A phenylalanine sits in a loop on the surface of our target, the glycolipid transfer protein of Aureobasidium melanogenum, and side chains from several parts of an 88-residue helical minibinder gather around its ring. Every structure and binding effect we discuss is computed rather than measured.

Here is the target: MAAFPPGGTFFDTLKRSFTDVPVESGKIATTQFLEACESLTTLFDVLGSTAFKPVKSDMTGNIKKIRDRQLAAPVDSETLQDLVRNELATKKHTATEGLVWLNRALDFTAQALRQNLTNSGEEVSVSFRSAYGNTLSKHHSFMIKPIFSAAMSATPYRKDFYAKLGDDQARVEKELGVWLSSLENIVKILNDFLASKEAKW

And here is the starting binder: SLVEEREKYTEILKELIEILKNVIRTGETDLEGIMERIIRVFERHGLDTRYFMKLSRALAEDGDREIVIKVLKLAIEEVKKIIKELEQ

Predicted complex (target, then binder):
Amino acid sequence: MAAFPPGGTFFDTLKRSFTDVPVESGKIATTQFLEACESLTTLFDVLGSTAFKPVKSDMTGNIKKIRDRQLAAPVDSETLQDLVRNELATKKHTATEGLVWLNRALDFTAQALRQNLTNSGEEVSVSFRSAYGNTLSKHHSFMIKPIFSAAMSATPYRKDFYAKLGDDQARVEKELGVWLSSLENIVKILNDFLASKEAKW
Amino acid sequence: SLVEEREKYTEILKELIEILKNVIRTGETDLEGIMERIIRVFERHGLDTRYFMKLSRALAEDGDREIVIKVLKLAIEEVKKIIKELEQ
């Protein structure tokens, strides 16, 4: 866990915030997006359960698939949309599929945190289970569901979760809301793009 | 066939329950060993074990016996649901 500066928050520890991912004309900058995703994966360290380590590992693996494509074809990969279009034109889909799964994990995280942020009487585990049902559950086989269920049961109590993000809960909530707004915008763009014919293989 | 599929999951259920009973009875603490036995049940029946293998690796680094028992119990519940669905 990164140490916070005095009066700081978890959001001060991020190498890249989703607030700093360029989006121009609906196109998402690949490098900054991947950095923001890597930064987000440290949130699973805050959640603290060994059962979340496979989740973090899966996200990291999908980030790597996208990064490997970017490094192999940098000019064709400046935005995520370009990366997908150009990969599929080569009749390969490793990075595109990785982005589909990564975006599903981002959507899960965004929905869980937004729901908990707006429902102050709700424990974090309840918010994550609701988000799981809305996002990942329909894509998971019975082999995966027990691990996610165990992880969501092991989340900290709400008070402890927010305390892990910073000493000043009001500041944590404000910064979480801002960060979530940016993440939610990117997820929406990706949901629409990845559902389109351009992203089908 | 549906009969063959139901028989497959019934055998999986039986094997997982036996693992759980053994772990509880003996108090075994070899978490990687327990996970390997669970994974082998799934492998024998042609199921994708990638996520369980990821969990096994995580447990080798930062073991938590309660997580292993909880995951096993939840896997048993998922298999029961599949058997019920196959009976409909």

That ring is target Phe142, surrounded by binder Tyr9, Phe42, Leu47, Glu78, Val79 and Ile82. Next to it, target Met143, Ile144, Pro146 and Ile147 offer a hydrophobic surface to the binder's third and fourth helices. The third helix also runs along a more polar stretch of the target, with Thr50, Lys53, Pro54 and Asp58. Each variant is made from, and compared with, the best design so far, which we call the incumbent.

## V71M/E78W

We begin in helix 4 with V71M/E78W. Val71 rests on target Ile147, and Glu78 lies against target Phe142, Lys145 and Pro146. The predicted outcome for binding is a steep decline. No reliable bound arrangement emerges, so we have no new contacts to inspect and cannot yet divide the blame.

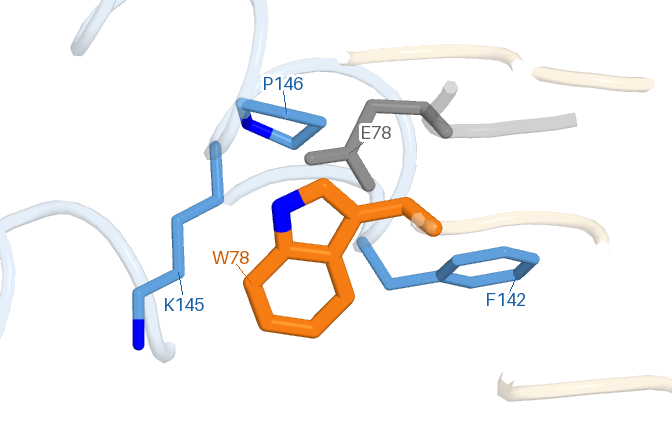
E78W beside target Phe142, Lys145 and Pro146, with the old side chain gray, the new one orange and target residues blue. In every panel, a dashed line is a polar contact in that particular model; a bond that most other predictions lack is treated as absent in the text.

## M35L/L47M/I82R

Binder Met35 has no lasting target contact, Leu47 touches target Phe142 and Met143, and Ile82 touches that same Phe142. The binder with M35L/L47M/I82R should bind about as avidly as the incumbent, which stays. Met47 keeps both partners while Arg82 leaves the ring, suggesting some tolerance in this cluster.

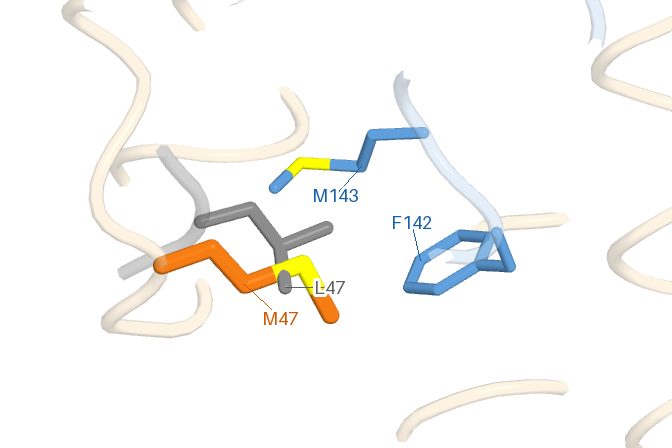
L47M beside target Phe142 and Met143.

## L59T

Now we evaluate L59T, in helix 3, where the leucine leans on target Thr50. The result is a tighter predicted binder, and it becomes the incumbent. Thr59 still touches Thr50. Binder Asp62 trades its backbone hydrogen bond to that residue for a side-chain one, and binder Asp64 adds another. Perhaps the smaller side chain lets these polar neighbors settle in.

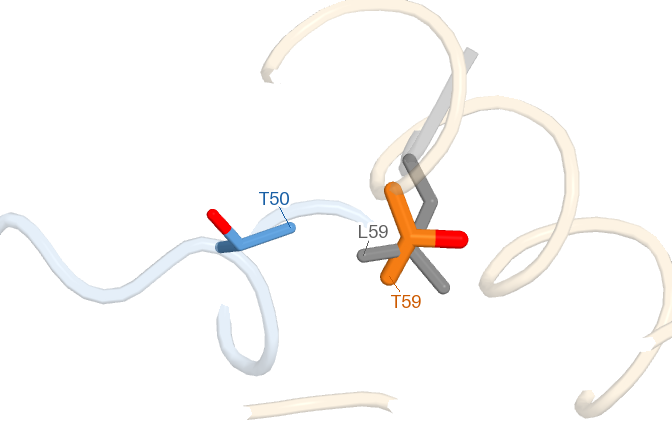
L59T beside target Thr50.

## F52M

The edit F52M replaces a helix 3 ring that lies on target Met143 and Ile147. The computed outcome is a slight decline in binding. Met52 holds only Ile147, and binder Thr59 slips off target Thr50. A flexible chain probably covers this patch less well than a flat ring.

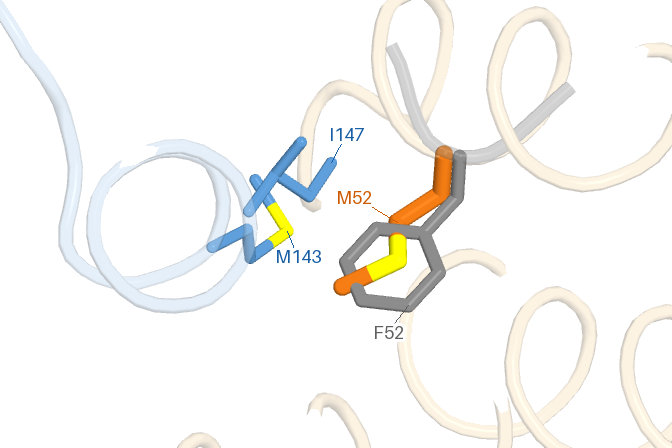
F52M with target Met143 and Ile147.

## Y9W/L55W

In helix 1, Tyr9 touches target Phe142, and in helix 3, Leu55 spans target Pro54 and Ile147. With Y9W/L55W, the binder is expected to bind less avidly than the incumbent. Both tryptophans keep those partners, but binder Tyr51 loses target Pro54 and Phe148, and binder Phe52 loses target Met143. The added bulk may displace neighbors, though we cannot say which edit is responsible.

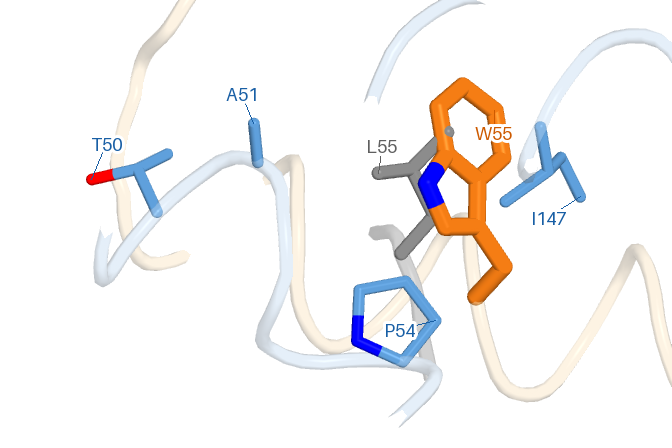
L55W among target Thr50, Ala51, Pro54 and Ile147.

## E78V

Here we test E78V alone, replacing the glutamate that lies along target Phe142, Lys145 and Pro146. The result is a far looser predicted binder, with no trustworthy placement on the target. Both variants that remove Glu78 have now fared badly. Its flexible chain and negative charge near Lys145 may supply something that neither valine nor tryptophan can.

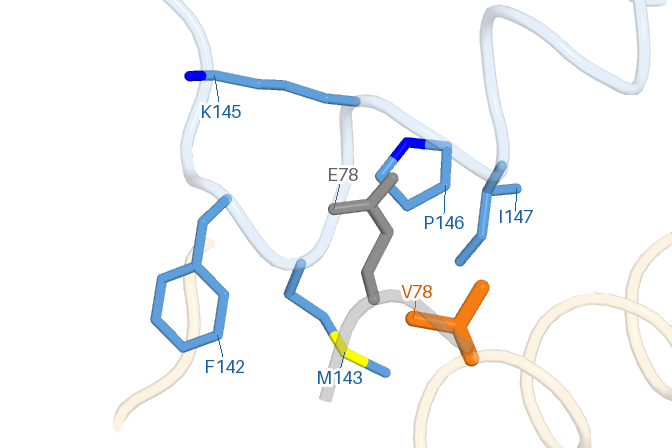
E78V with target Phe142, Met143, Lys145, Pro146 and Ile147.

## F52W/D62Y

Next comes F52W/D62Y. Phe52 covers target Met143 and Ile147, while Asp62 hydrogen-bonds to target Thr50 and forms a salt bridge with target Lys53. Modelled binding declines. Trp52 keeps its partners and adds a hydrogen bond to the Met143 backbone, but Tyr62 merely rests against Lys53, and binder Leu55 loses target Ile147. Either crowding or the lost polar contacts could outweigh the new bond.

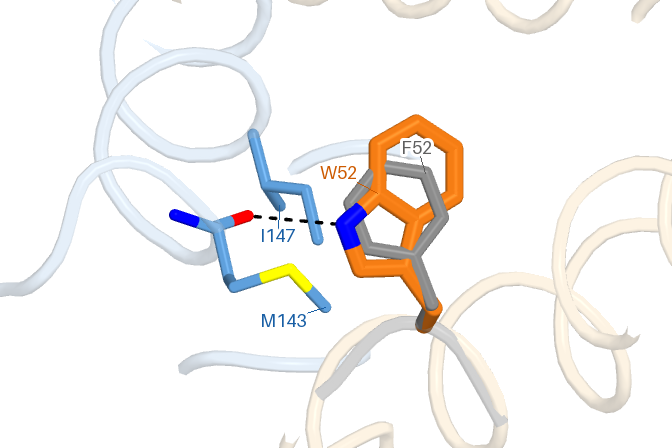
F52W against target Met143 and Ile147.

## Y51W/L55M/A58H

Along helix 3, Tyr51 touches target Pro54, Asp58, Ile144, Ile147 and Phe148, Leu55 touches target Pro54 and Ile147, and Ala58 meets target Lys53. The Y51W/L55M/A58H variant is predicted to bind about as avidly as the incumbent, and is set aside. Trp51 adds target Val55, Met55 keeps its partners, and His58 hydrogen-bonds to target Ser57. Losses elsewhere, such as binder Val71 leaving target Ile147, may cancel these gains.

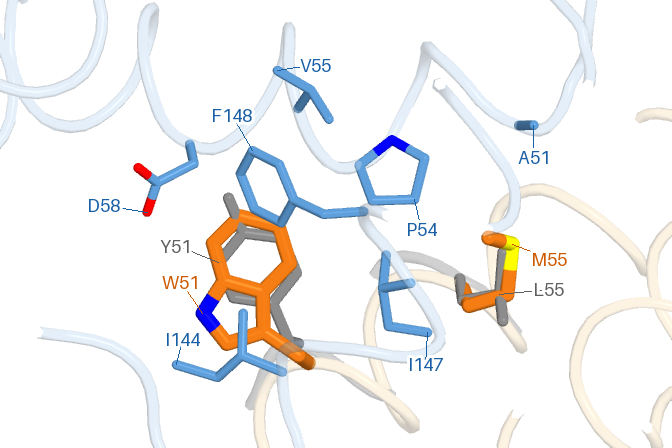
Y51W/L55M with target Pro54, Val55, Asp58, Ile144, Ile147 and Phe148.

## K54T

Consider K54T, which shortens a helix 3 lysine lying against target Pro54. We get a looser binder than the incumbent, by prediction. Thr54 still reaches Pro54, but binder Asp62 and Glu78 lose packing against target Thr50 and Phe142, respectively. Lysine may suit the nearby negative charge of target Asp58, its salt-bridge partner in the starting design.

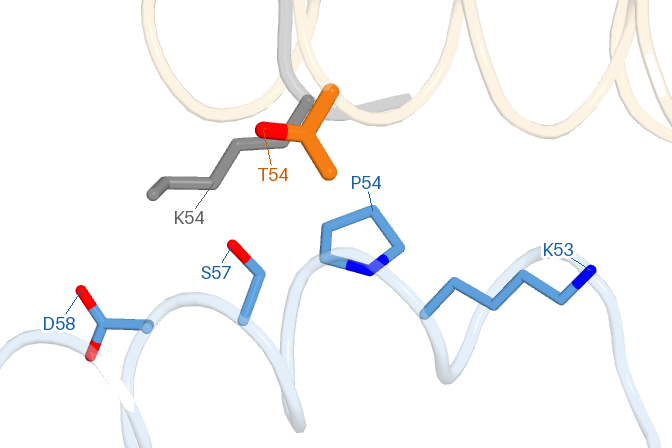
K54T near target Lys53, Pro54, Ser57 and Asp58.

## K54L/I67R

The pair K54L/I67R changes that same lysine on target Pro54, along with a helix 4 isoleucine on target Ala51. The outcome is a large decline in computed binding, with no dependable complex to examine. Removing the lysine's charge could hurt, as could forcing arginine into a small nonpolar contact, but this variant cannot separate the two.

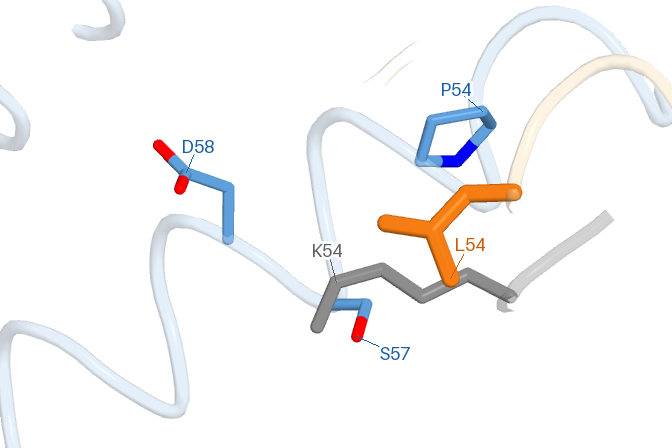
K54L near target Pro54, Ser57 and Asp58.

## V79I

Val79, in helix 4, is among the residues around target Phe142. With V79I, the binder should bind about as avidly as the incumbent, so valine stays. Ile79 touches the same ring while binder Glu78 loses it, and the extra carbon seems to bring no net benefit.

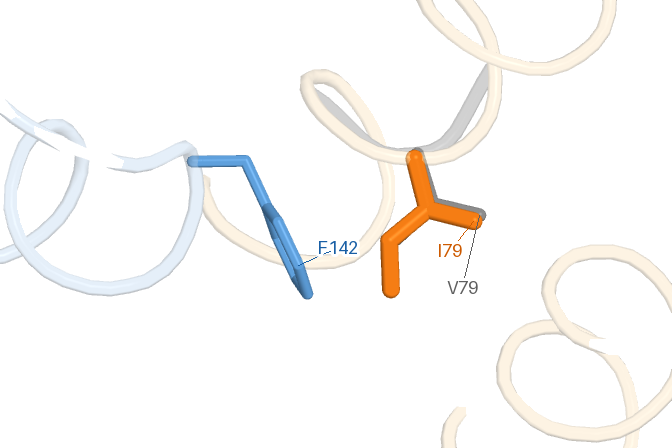
V79I beside target Phe142.

## D48M/D64R/V71W

Under evaluation now is D48M/D64R/V71W. In the binder's loops, Asp48 grazes target Met143 and Asp64 hydrogen-bonds to target Thr50, while in helix 4 Val71 sits on target Ile147. The variant is a looser predicted binder. Met48 remains peripheral, Arg64 gives up Thr50, and Trp71 spreads onto target Pro146 as binder Tyr51 leaves target Asp58, Ile147 and Phe148. The lost hydrogen bond and crowding are both plausible causes.

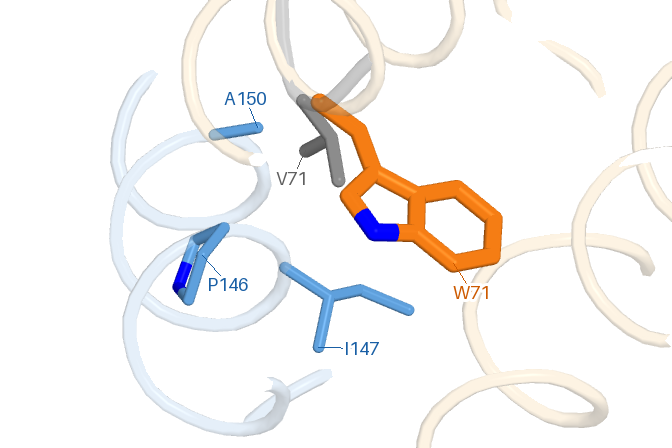
V71W with target Pro146, Ile147 and Ala150, the old binder overlaid on the new pose.

## T59L/A75L

With T59L/A75L we restore the leucine beside target Thr50 and enlarge a helix 4 alanine that touches target Pro146. The predicted outcome for binding is an improvement, and both edits carry forward. Leu59 touches target Thr50 and Pro54, and Leu75 reaches target Met143 as well as Pro146. This incumbent differs from the start only by A75L, so that edit earns the credit, probably by filling space against the hydrophobic patch.

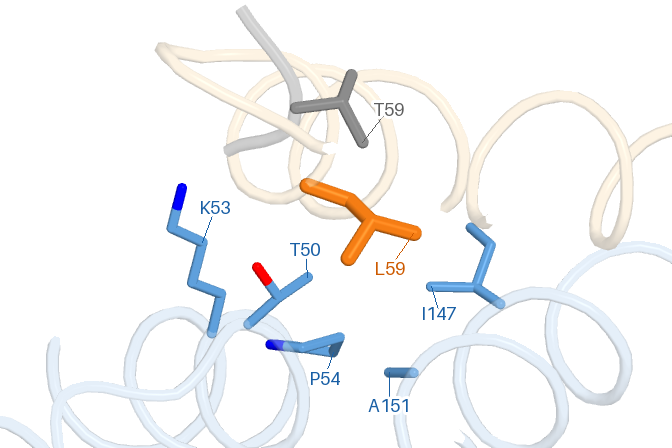
T59L with target Thr50, Lys53, Pro54, Ile147 and Ala151, the old binder overlaid on the new pose.

## G63Q

Gly63, in a binder loop, only brushes target Lys53. The binder with G63Q is expected to bind about as avidly as the incumbent, and we keep glycine. Gln63 finds no steady partner on the target, which likely explains the indifference.

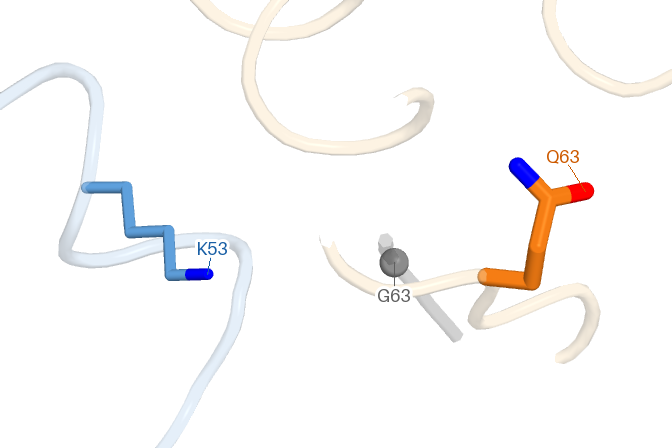
G63Q near target Lys53.

## F42Y/I69V/L74N

We turn to F42Y/I69V/L74N. Phe42, in helix 2, touches target Phe142 and Met143. In helix 4, Ile69 has no stable target contact, and Leu74 covers target Pro146, Ser149 and Ala150. The modelled result is a slightly looser binder. Tyr42 keeps its partners and Val69 stays off the interface. Asn74 hydrogen-bonds to the Pro146 backbone but gives up Ser149 and Ala150. That trade might cost a little, but so might either other edit.

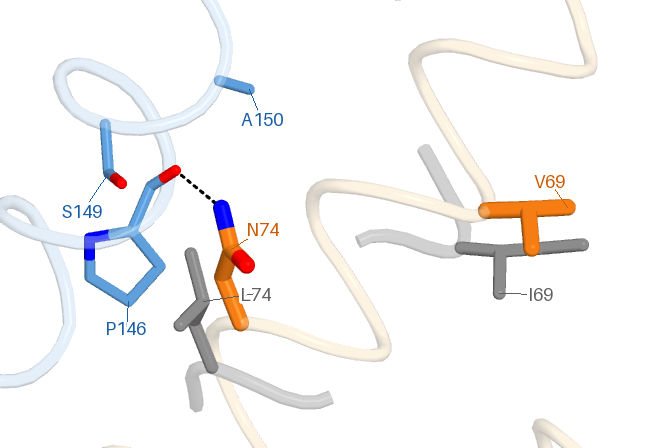
L74N and I69V, shown with target Pro146, Ser149 and Ala150.

## Y51D/D62A/L74N

The next change is Y51D/D62A/L74N. In the incumbent, Tyr51 hydrogen-bonds to target Asp58 and touches target Ile144, Asp62 now only grazes target Lys53, and Leu74 covers target Pro146, Ser149 and Ala150. Predicted binding improves slightly, and all three edits are kept.

Asp51 retains only Ile144, Ala62 nestles against target Thr50 and Lys53, and Asn74 again bonds to the Pro146 backbone. Binder Ala58 gains target Lys53 and Pro54, so helix 3 may sit closer, although binder Lys54 now approaches the like charge of target Lys65. No single edit can claim the gain.

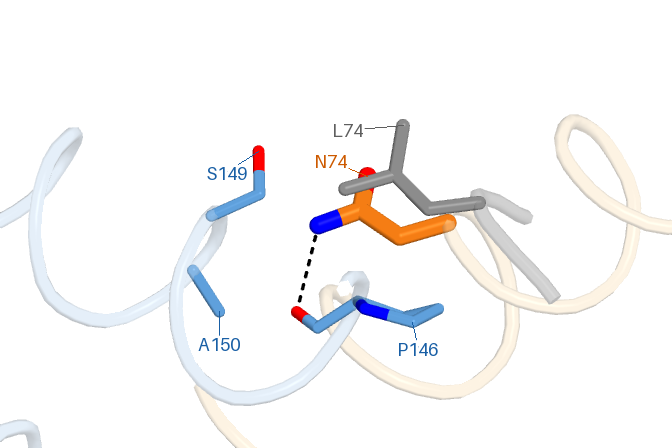
L74N against target Pro146, Ser149 and Ala150.

## N74L/L75A

Asn74 bonds to the backbone of target Pro146, and Leu75 touches target Met143 and Pro146. Reverting both with N74L/L75A should leave the binder about as avid as the incumbent, which stays. Leu74 regains target Ser149 and Ala150 but loses the hydrogen bond, and Ala75 loses Met143. The two edits may offset each other, or Leu75 may matter less in this background.

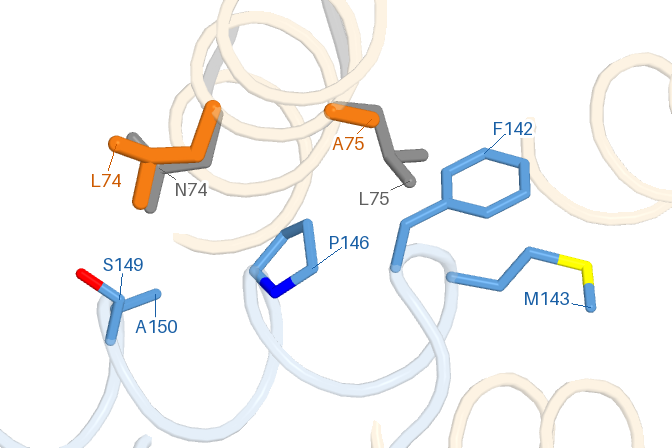
N74L/L75A with target Phe142, Met143, Pro146, Ser149 and Ala150.

## Y9F

Here we evaluate Y9F, which removes the hydroxyl from a ring lying against target Phe142. The variant is computed to be about as tight a binder as the incumbent, and is not adopted. Phe9 keeps the contact, suggesting that the hydroxyl contributes little.

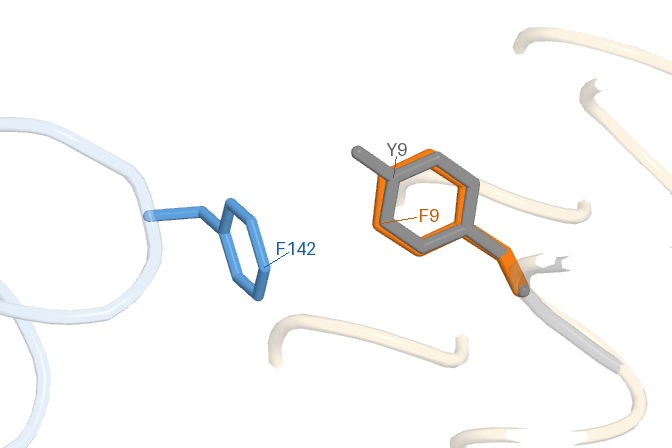
Y9F beside target Phe142.

## What this target wants

The best design overall carries Y51D/D62A/L74N/A75L and is predicted to bind far better than the start.

Its sequence is: SLVEEREKYTEILKELIEILKNVIRTGETDLEGIMERIIRVFERHGLDTRDFMKLSRALAEAGDREIVIKVLKNLIEEVKKIIKELEQ

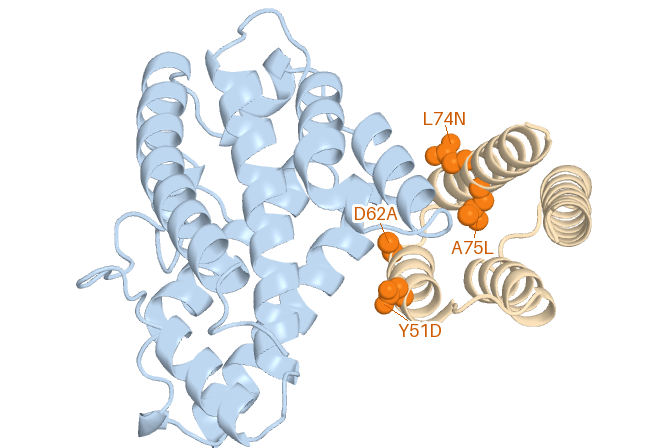
The final complex, with the target pale blue, the binder pale orange and side chains that differ from the start as orange spheres.

The predictions favor a closely fitted hydrophobic surface over target Phe142, Met143, Pro146 and Ile147. Binder positions 9, 42, 47 and 79 surround the phenylalanine with aromatic and aliphatic side chains, and conservative swaps there change little. Phe52, Leu55 and Val71 cover target Ile147, with phenylalanine slightly preferred to methionine at 52. Leucine at 75 extends the packing to target Met143, a clear benefit in the starting background.

Around that core, they favor keeping binder Glu78 and Lys54, along with Asp64 and its hydrogen bond to target Thr50. Asp51, Ala62 and Asn74 are modestly favored as a set. Extra bulk earns nothing, since no variant containing a new tryptophan improves predicted binding, even when it adds contacts. Above all, the predictions advise against replacing Glu78, and against removing Lys54, especially together with placing arginine at 67.